# Mutations of a minibinder against an Acinetobacter DUF551 domain-containing protein

The target is a DUF551 domain-containing protein from Acinetobacter.

Target sequence: MTDLNKEREEFESDLADHLIERDSNGFYLNDEIQNYWEKHLLKVQIKVLKAELEKAKAQAVPEWISVEDCLPDEGDLVLGISKTKLAKFNVYQVVALDEFEECEINYWMPLPTVPSESGAEG

Starting binder: SKEERKERLFREFLRFLDRLERRFLRRVEMILNSPEFQRMSEEEKERVRERLAVAYETHVELREFNAEQFKRALAAQ

Backbone model:
Amino acid sequence: MTDLNKEREEFESDLADHLIERDSNGFYLNDEIQNYWEKHLLKVQIKVLKAELEKAKAQAVPEWISVEDCLPDEGDLVLGISKTKLAKFNVYQVVALDEFEECEINYWMPLPTVPSESGAEG
Amino acid sequence: SKEERKERLFREFLRFLDRLERRFLRRVEMILNSPEFQRMSEEEKERVRERLAVAYETHVELREFNAEQFKRALAAQ
Repeated sequence: MTDLNKEREEFESDLADHLIERDSNGFYLNDEIQNYWEKHLLKVQIKVLKAELEKAKAQAVPEWISVEDCLPDEGDLVLGISKTKLAKFNVYQVVALDEFEECEINYWMPLPTVPSESGAEG
Repeated sequence: SKEERKERLFREFLRFLDRLERRFLRRVEMILNSPEFQRMSEEEKERVRERLAVAYETHVELREFNAEQFKRALAAQ
């Protein structure tokens, strides 16, 4: 959660008093200062989102799906594993369902999704 | 020697990874040239391109990961 007052105080801390004057709507009178403030907010928001993503990645436990239990939709690209049970070494690759037999895929999971897809469906 | 054998095995594994990459890239080309893709709206095409970009970045990461894990397995022998 962003503490806007704290961020504004930090942003203004090195600026002369005449540069931090704002209008009745809260916008800086100096257009260059306003542009820098908006960039500062974007940087803060990106930093918060990166921290939340790292926390989610540390807590997420992807589950491999056995081909014996479930198969992906035809045409989807997925992450596959060959030789997971008796092999000395696992090989990880991006494959489609019609490649599973040739590539000897035993387990799979969906690829990561792009964030915009989750918000598009009504 | 033992070290020479390990180097040869690693190069053979890298050639195997090259074959996997060629298969993946052919799959991407096949998708982009498919009748299904050509009939999509521009919005649908863009979503496919975004998923292919994720797939490609995943492929690049997996190639590096596979190579490193194989190298470590050889060093442990």

All structures described here, and all gains, losses and ties in binding, are computed estimates rather than measurements.

## 1. F65P/N66R

The first design carries F65P/N66R and is predicted to bind far more loosely than the starting binder, which remains the current lead. In the lead's helix 3, F65 rests on target Y92, while N66 contacts target V91 and Y92 and hydrogen-bonds to the Y92 backbone. The variant has no reliable bound structure. Proline probably disturbs the helix, and arginine may be too long to reproduce the hydrogen bond.

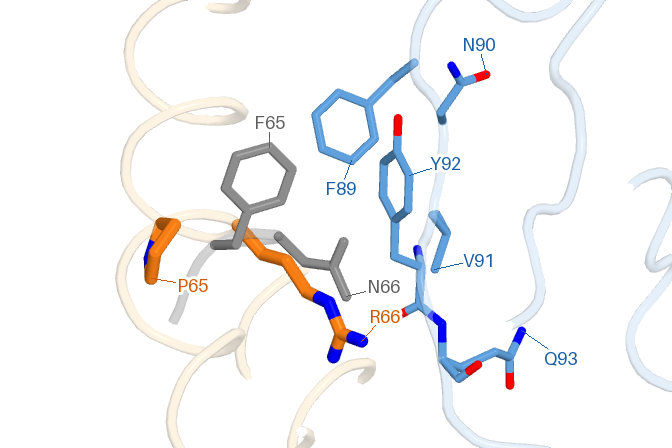
F65P/N66R overlaid on the earlier pose near target V91 and Y92, with old side chains gray, new ones orange and target residues blue. These views use one predicted model apiece and draw its polar contacts as dashes; the description keeps to bonds found in a majority of the models.

## 2. L20I/E50H/V54I/T58V

With L20I/E50H/V54I/T58V, predicted target engagement improves, and this design becomes the current lead. In helix 3, V58 keeps the threonine's contacts with target V94 and L111 and adds target I46 and P112. Replacing a hydroxyl with a methyl plausibly suits this nonpolar patch, although no mutation is tested alone. I54 moves from target P112 to L42, H50 only grazes the target, and I20 in helix 1 stays on target Q93.

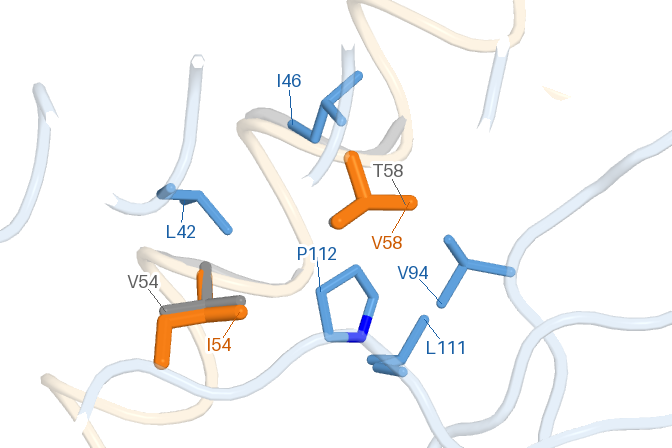
T58V and V54I near target L42, I46, V94, L111 and P112, with the old binder overlaid on the new pose.

## 3. R23E/F24L/H59E/E61L

Put simply, R23E/F24L/H59E/E61L makes the modelled binder stick far less tightly, and the design is dropped. In the lead, R23 of helix 1 forms a salt bridge with target E102 and lies against target E99 and C103, so a glutamate there would face like charges. F24L shrinks a side chain covering target V94, E61L removes a salt bridge to target K50, and H59E alters a marginal contact. With no dependable pose, these effects cannot be separated.

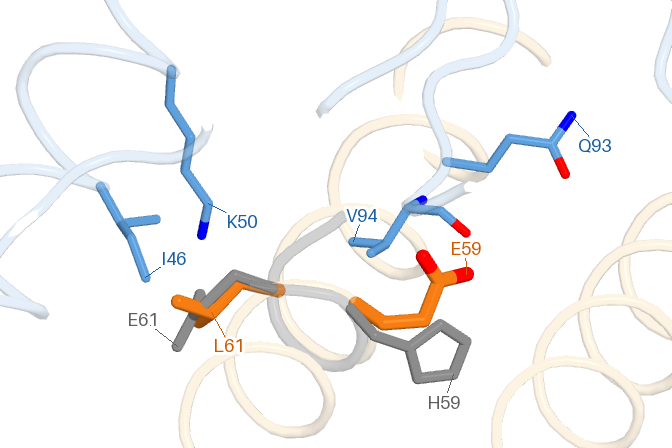
E61L and H59E overlaid on the earlier pose near target I46, K50, Q93 and V94.

## 4. F16M/Q69E

Predicted affinity for the F16M/Q69E variant stays about the same, so the current lead is kept. In helix 1, M16 preserves the phenylalanine's contact with target V91 and also reaches target T84, suggesting that a ring is not essential. In helix 3, E69 still touches target F89 but loses the glutamine's hydrogen bonds to target E54 and K57, at no evident net cost.

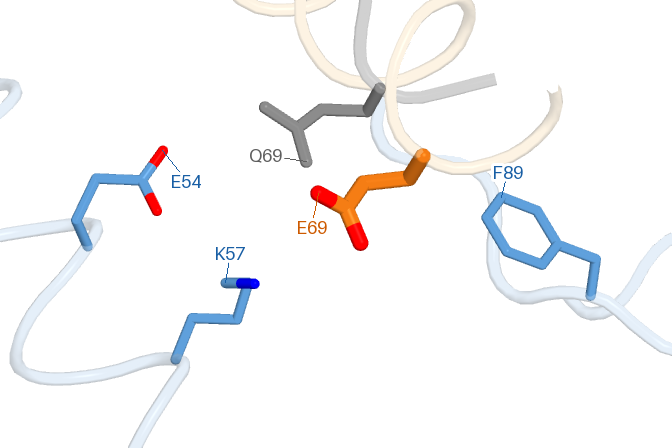
Q69E with target E54, K57 and F89.

## 5. R27A/F65I

The R27A/F65I mutations severely compromise predicted affinity and are not kept. In the lead, R27 of helix 1 lies along target L77, A96 and E99 and forms salt bridges with target D98 and E99, which alanine cannot do. F65I places a β-branched residue where the ring met target K50, L53, E54 and Y92. Either change could explain why no convincing complex is found.

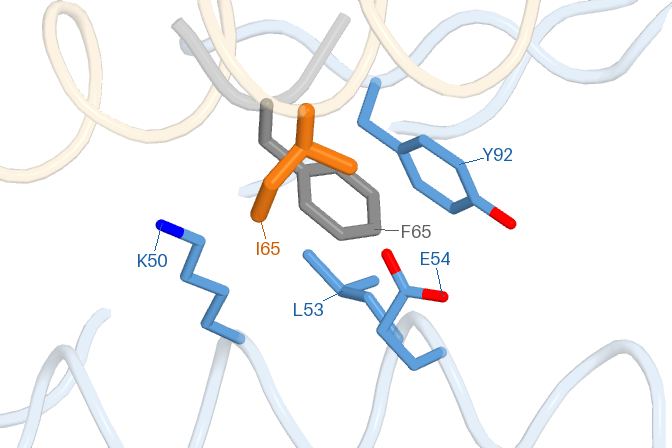
F65I with target K50, L53, E54 and Y92.

## 6. I54V/A55Y/E57D/Q69M

The next design, I54V/A55Y/E57D/Q69M, is predicted to be a looser binder than the current lead and is set aside. All these mutations lie in helix 3. Y55 contacts target L77 and L111, which alanine only grazed, and hydrogen-bonds to the backbone of target P112. However, the pose shifts, V58 loses target I46 and P112, and the shorter D57 loses target L42. V54 and M69 retain target L42 and F89, respectively, though M69 lacks the glutamine's hydrogen bonds. The bulky tyrosine may gain its contacts at its neighbors' expense.

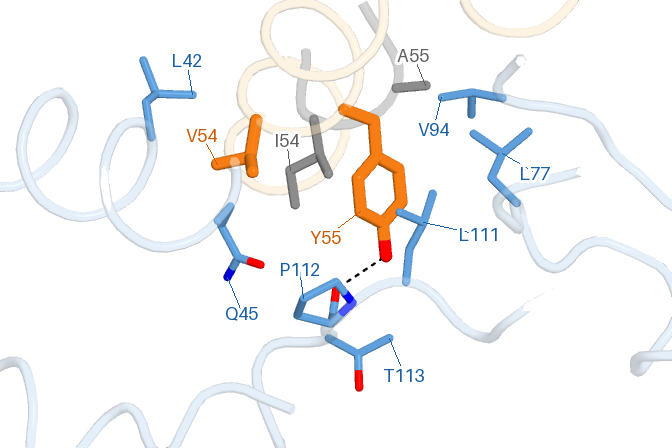
A55Y and I54V with target L42, L77, V94, L111 and P112.

## 7. E43R/L62A

Under E43R/L62A, computed engagement improves, making this design the current lead. Both sites are in helix 3, but position 43 has no stable target contact before or after. L62 touched target L79, Y92 and Q93, whereas A62 touches only Y92. The binder repositions: V58 gains target L79, I54 trades target L42 for P112, E57 leaves target L42, and F13 leaves target V91. The smaller side chain may let the helix settle more favorably against the target's strands.

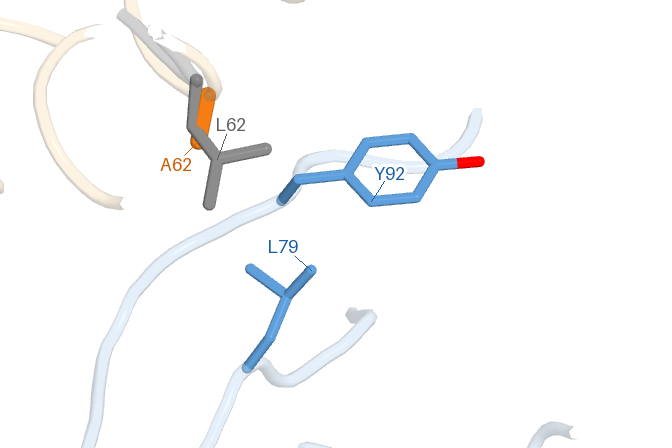
L62A near target L79 and Y92, with the old binder overlaid on the new pose.

## 8. I20L/R43E/A53E/F70I

In the model, I20L/R43E/A53E/F70I leaves the binder sticking about as before, and the lead is unchanged. Despite a shift in pose, L20 still meets target Q93 and I70 still meets target F89, so both sites appear to accept another sizable hydrophobic residue. Positions 43 and 53 form no lasting target contacts. Because E43 returns without a net penalty, L62A is the likelier source of the preceding gain.

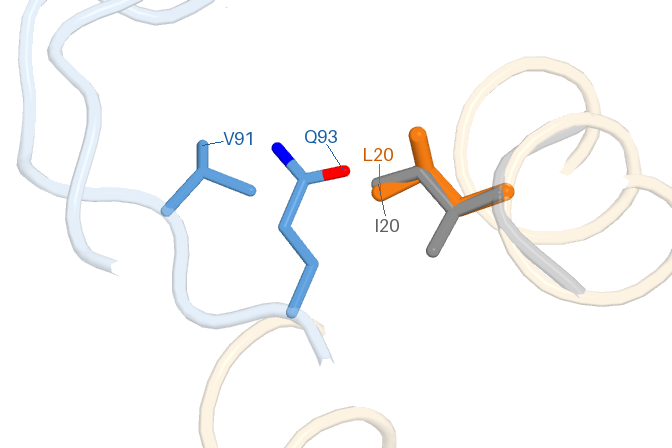
I20L near target V91 and Q93, with the old binder overlaid on the new pose.

## 9. F16K/Y56L/E61D/N66P

Predicted affinity for the F16K/Y56L/E61D/N66P variant falls sharply, with no reliable pose, and the lead stands. Proline at 66 cannot make the asparagine's hydrogen bond to the target Y92 backbone and probably distorts helix 3. F16K puts a charge where a ring covered target L86 and V91. E61D shortens a side chain paired with target K57, while Y56 had no steady contact to lose.

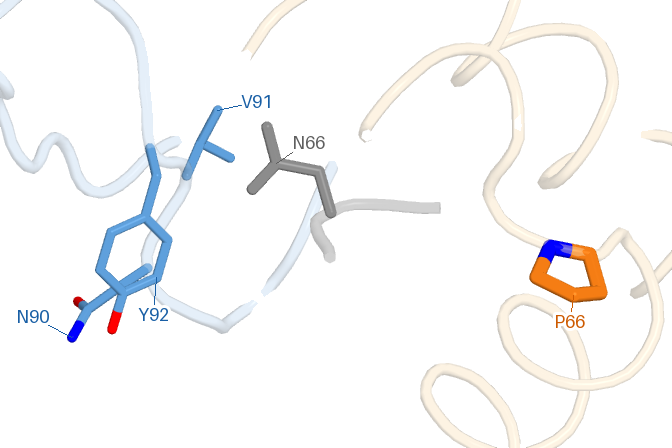
N66P overlaid on the earlier pose near target N90, V91 and Y92.

## 10. F16Y/E42V/R49L/N66K

The F16Y/E42V/R49L/N66K mutations greatly weaken predicted binding and are discarded, with no trustworthy complex to inspect. In the lead, E42 and R49 do not steadily touch the target. F16Y adds a hydroxyl near nonpolar target L86 and V91, and N66K replaces the amide that bonds to the target Y92 backbone. Lysine favors helices, so a lost fit against the target strand could be what unites the arginine, proline and lysine variants at 66, though each carries other mutations.

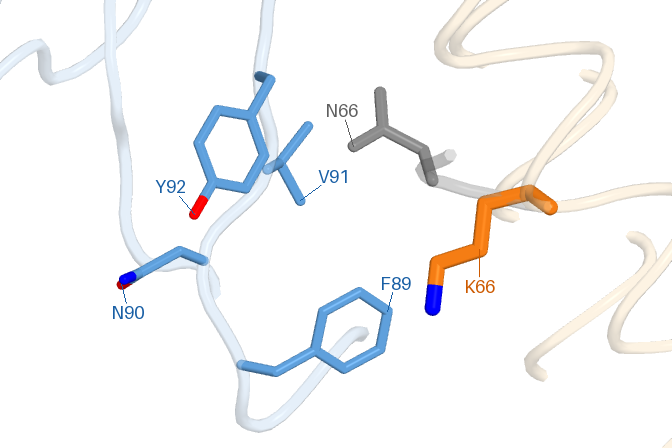
N66K overlaid on the earlier pose near target F89, N90, V91 and Y92.

## 11. E12D/F13K/E46Y/F70H

Evaluated next is E12D/F13K/E46Y/F70H, which is predicted to bind more loosely and does not replace the current lead. In helix 1, F13 lay against target L86 and F89, but K13 makes no stable contact, and D12 loses a faint touch on target L86. In helix 3, the more polar H70 stays on target F89, and Y46 gains packing and a backbone hydrogen bond with target Q45. Reduced hydrophobic cover around target F89 may outweigh that addition.

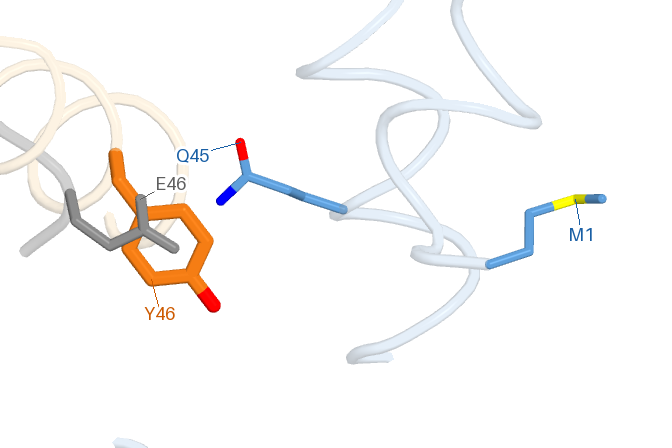
E46Y with target M1 and Q45.

## 12. N33F/R43H

With N33F/R43H, predicted engagement is comparable to that of the current lead, which is retained. Neither position 33 in helix 1 nor position 43 in helix 3 holds a target contact before or after, consistent with their tolerance of change. Elsewhere, H50 picks up target V114 and R51 forms a salt bridge with target E117, without a clear benefit.

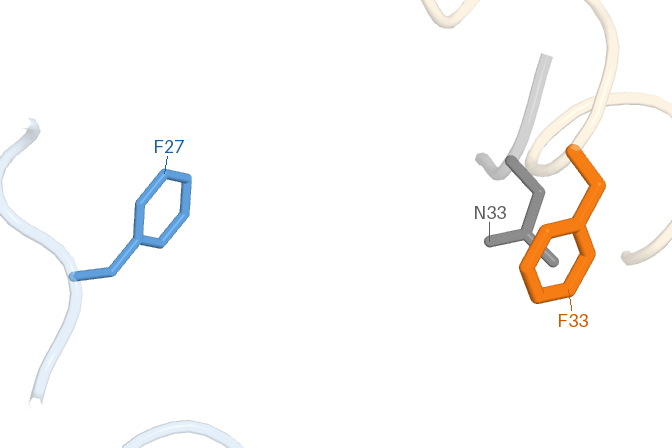
N33F with target F27.

## 13. R27H/R49S/E57Y/F65L

According to the model, R27H/R49S/E57Y/F65L makes the binder stick far less tightly, and it is not carried forward. No credible pose emerges. Histidine is shorter than arginine and mostly neutral, so it is unlikely to sustain the salt bridges from position 27 to target D98 and E99. F65L also changes the contact with target Y92, whereas R49 and E57 have no steady partners in the lead.

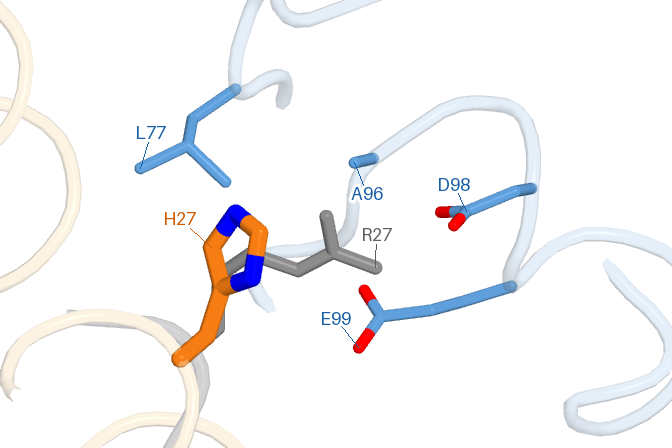
R27H overlaid on the earlier pose near target L77, A96, D98 and E99.

## 14. R27E/Y56K/Q69K/F70L

Predicted affinity for the R27E/Y56K/Q69K/F70L variant drops steeply, leaving the lead in place. R27E reverses the charge facing target D98 and E99, and repulsion would plausibly explain the lack of a reliable complex. Q69K and F70L both alter contacts with target F89, and Y56K affects a site with no stable contact. The earlier tolerance of isoleucine at 70 makes F70L a less likely cause.

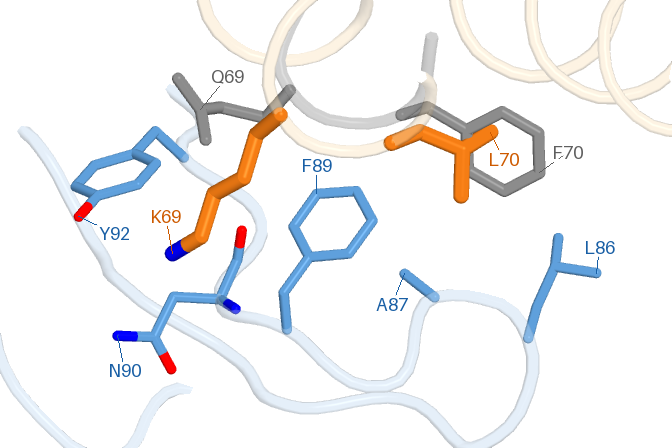
Q69K and F70L overlaid on the earlier pose near target L86, A87, F89, N90 and Y92.

## 15. R27N/A55L/E57K/F65Y

The R27N/A55L/E57K/F65Y mutations heavily reduce predicted affinity, give no dependable pose and are not retained. Asparagine lacks the charge and reach that R27 brings to target D98 and E99. A55L adds bulk beside target L77, V94 and L111, F65Y adds a hydroxyl near target Y92, and E57K changes a residue without steady contacts. Alanine, histidine, glutamate and asparagine at 27 all accompany large losses, implicating the missing arginine, although it is never changed alone.

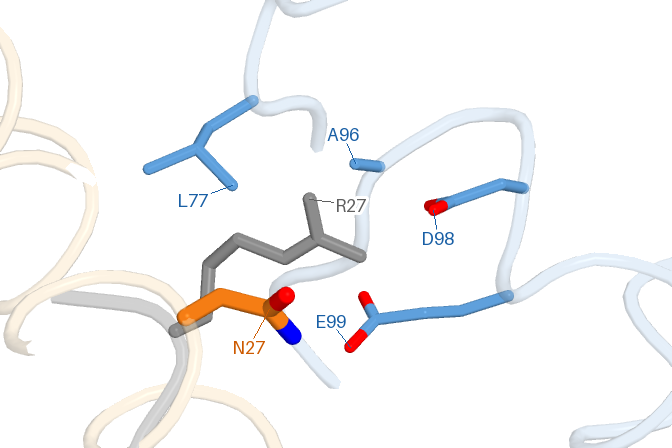
R27N overlaid on the earlier pose near target L77, A96, D98 and E99.

## 16. E12Q/F65R/K71A/A76Q

The design carrying E12Q/F65R/K71A/A76Q is predicted to be a tighter binder and becomes the current lead. In helix 3, R65 keeps the phenylalanine's contact with target Y92, perhaps because its long chain and flat guanidinium group suit an aromatic ring. Q12, A71 and Q76 make no stable target contacts, and H50 gains target V114. These small differences do not clearly explain the gain, but position 65 evidently need not be aromatic.

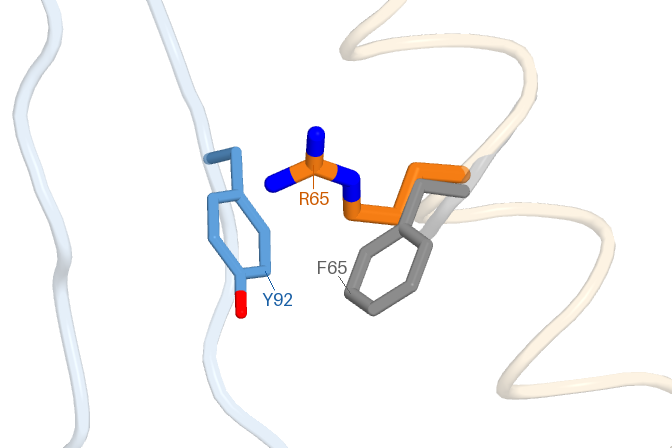
F65R with target Y92.

## What the predictions favor

The best design combines the mutations of designs 2, 7 and 16 and is predicted to bind far better than the starting binder, with a confidently modelled interface.

Final binder: SKEERKERLFRQFLRFLDRIERRFLRRVEMILNSPEFQRMSEREKERVRHRLAIAYEVHVEARERNAEQFARALAQQ

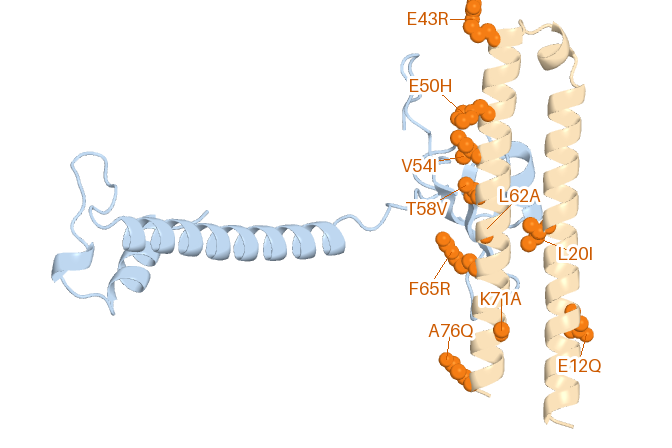
The final complex, with the target pale blue, the binder pale orange and side chains that differ from the start shown as orange spheres.

On binder helix 1, the predictions favor long, positive side chains facing the target's acidic helix: R27 against D98 and E99 and, on thinner evidence, R23 against E102. Hydrophobic binder residues cover the adjacent strand, with phenylalanine or methionine at 16 on target V91, isoleucine or leucine at 20 on target Q93, and F24 on target V94.

On helix 3, they favor N66 hydrogen-bonding to the target Y92 backbone, with a small residue at 62 and arginine or phenylalanine at 65 against that same tyrosine. Binder V58 fits the nonpolar patch of target L79, V94, L111 and P112, flanked by binder I54 and H50 toward target V114. Target F89 is well served by phenylalanine or isoleucine at binder position 70.

The predictions disfavor replacing binder R27 or N66, placing acids opposite the target's acidic helix, putting proline in helix 3, adding bulk at binder position 55, and making the binder more polar around target L86 and F89. Because every design changes several residues together, these preferences remain inferences.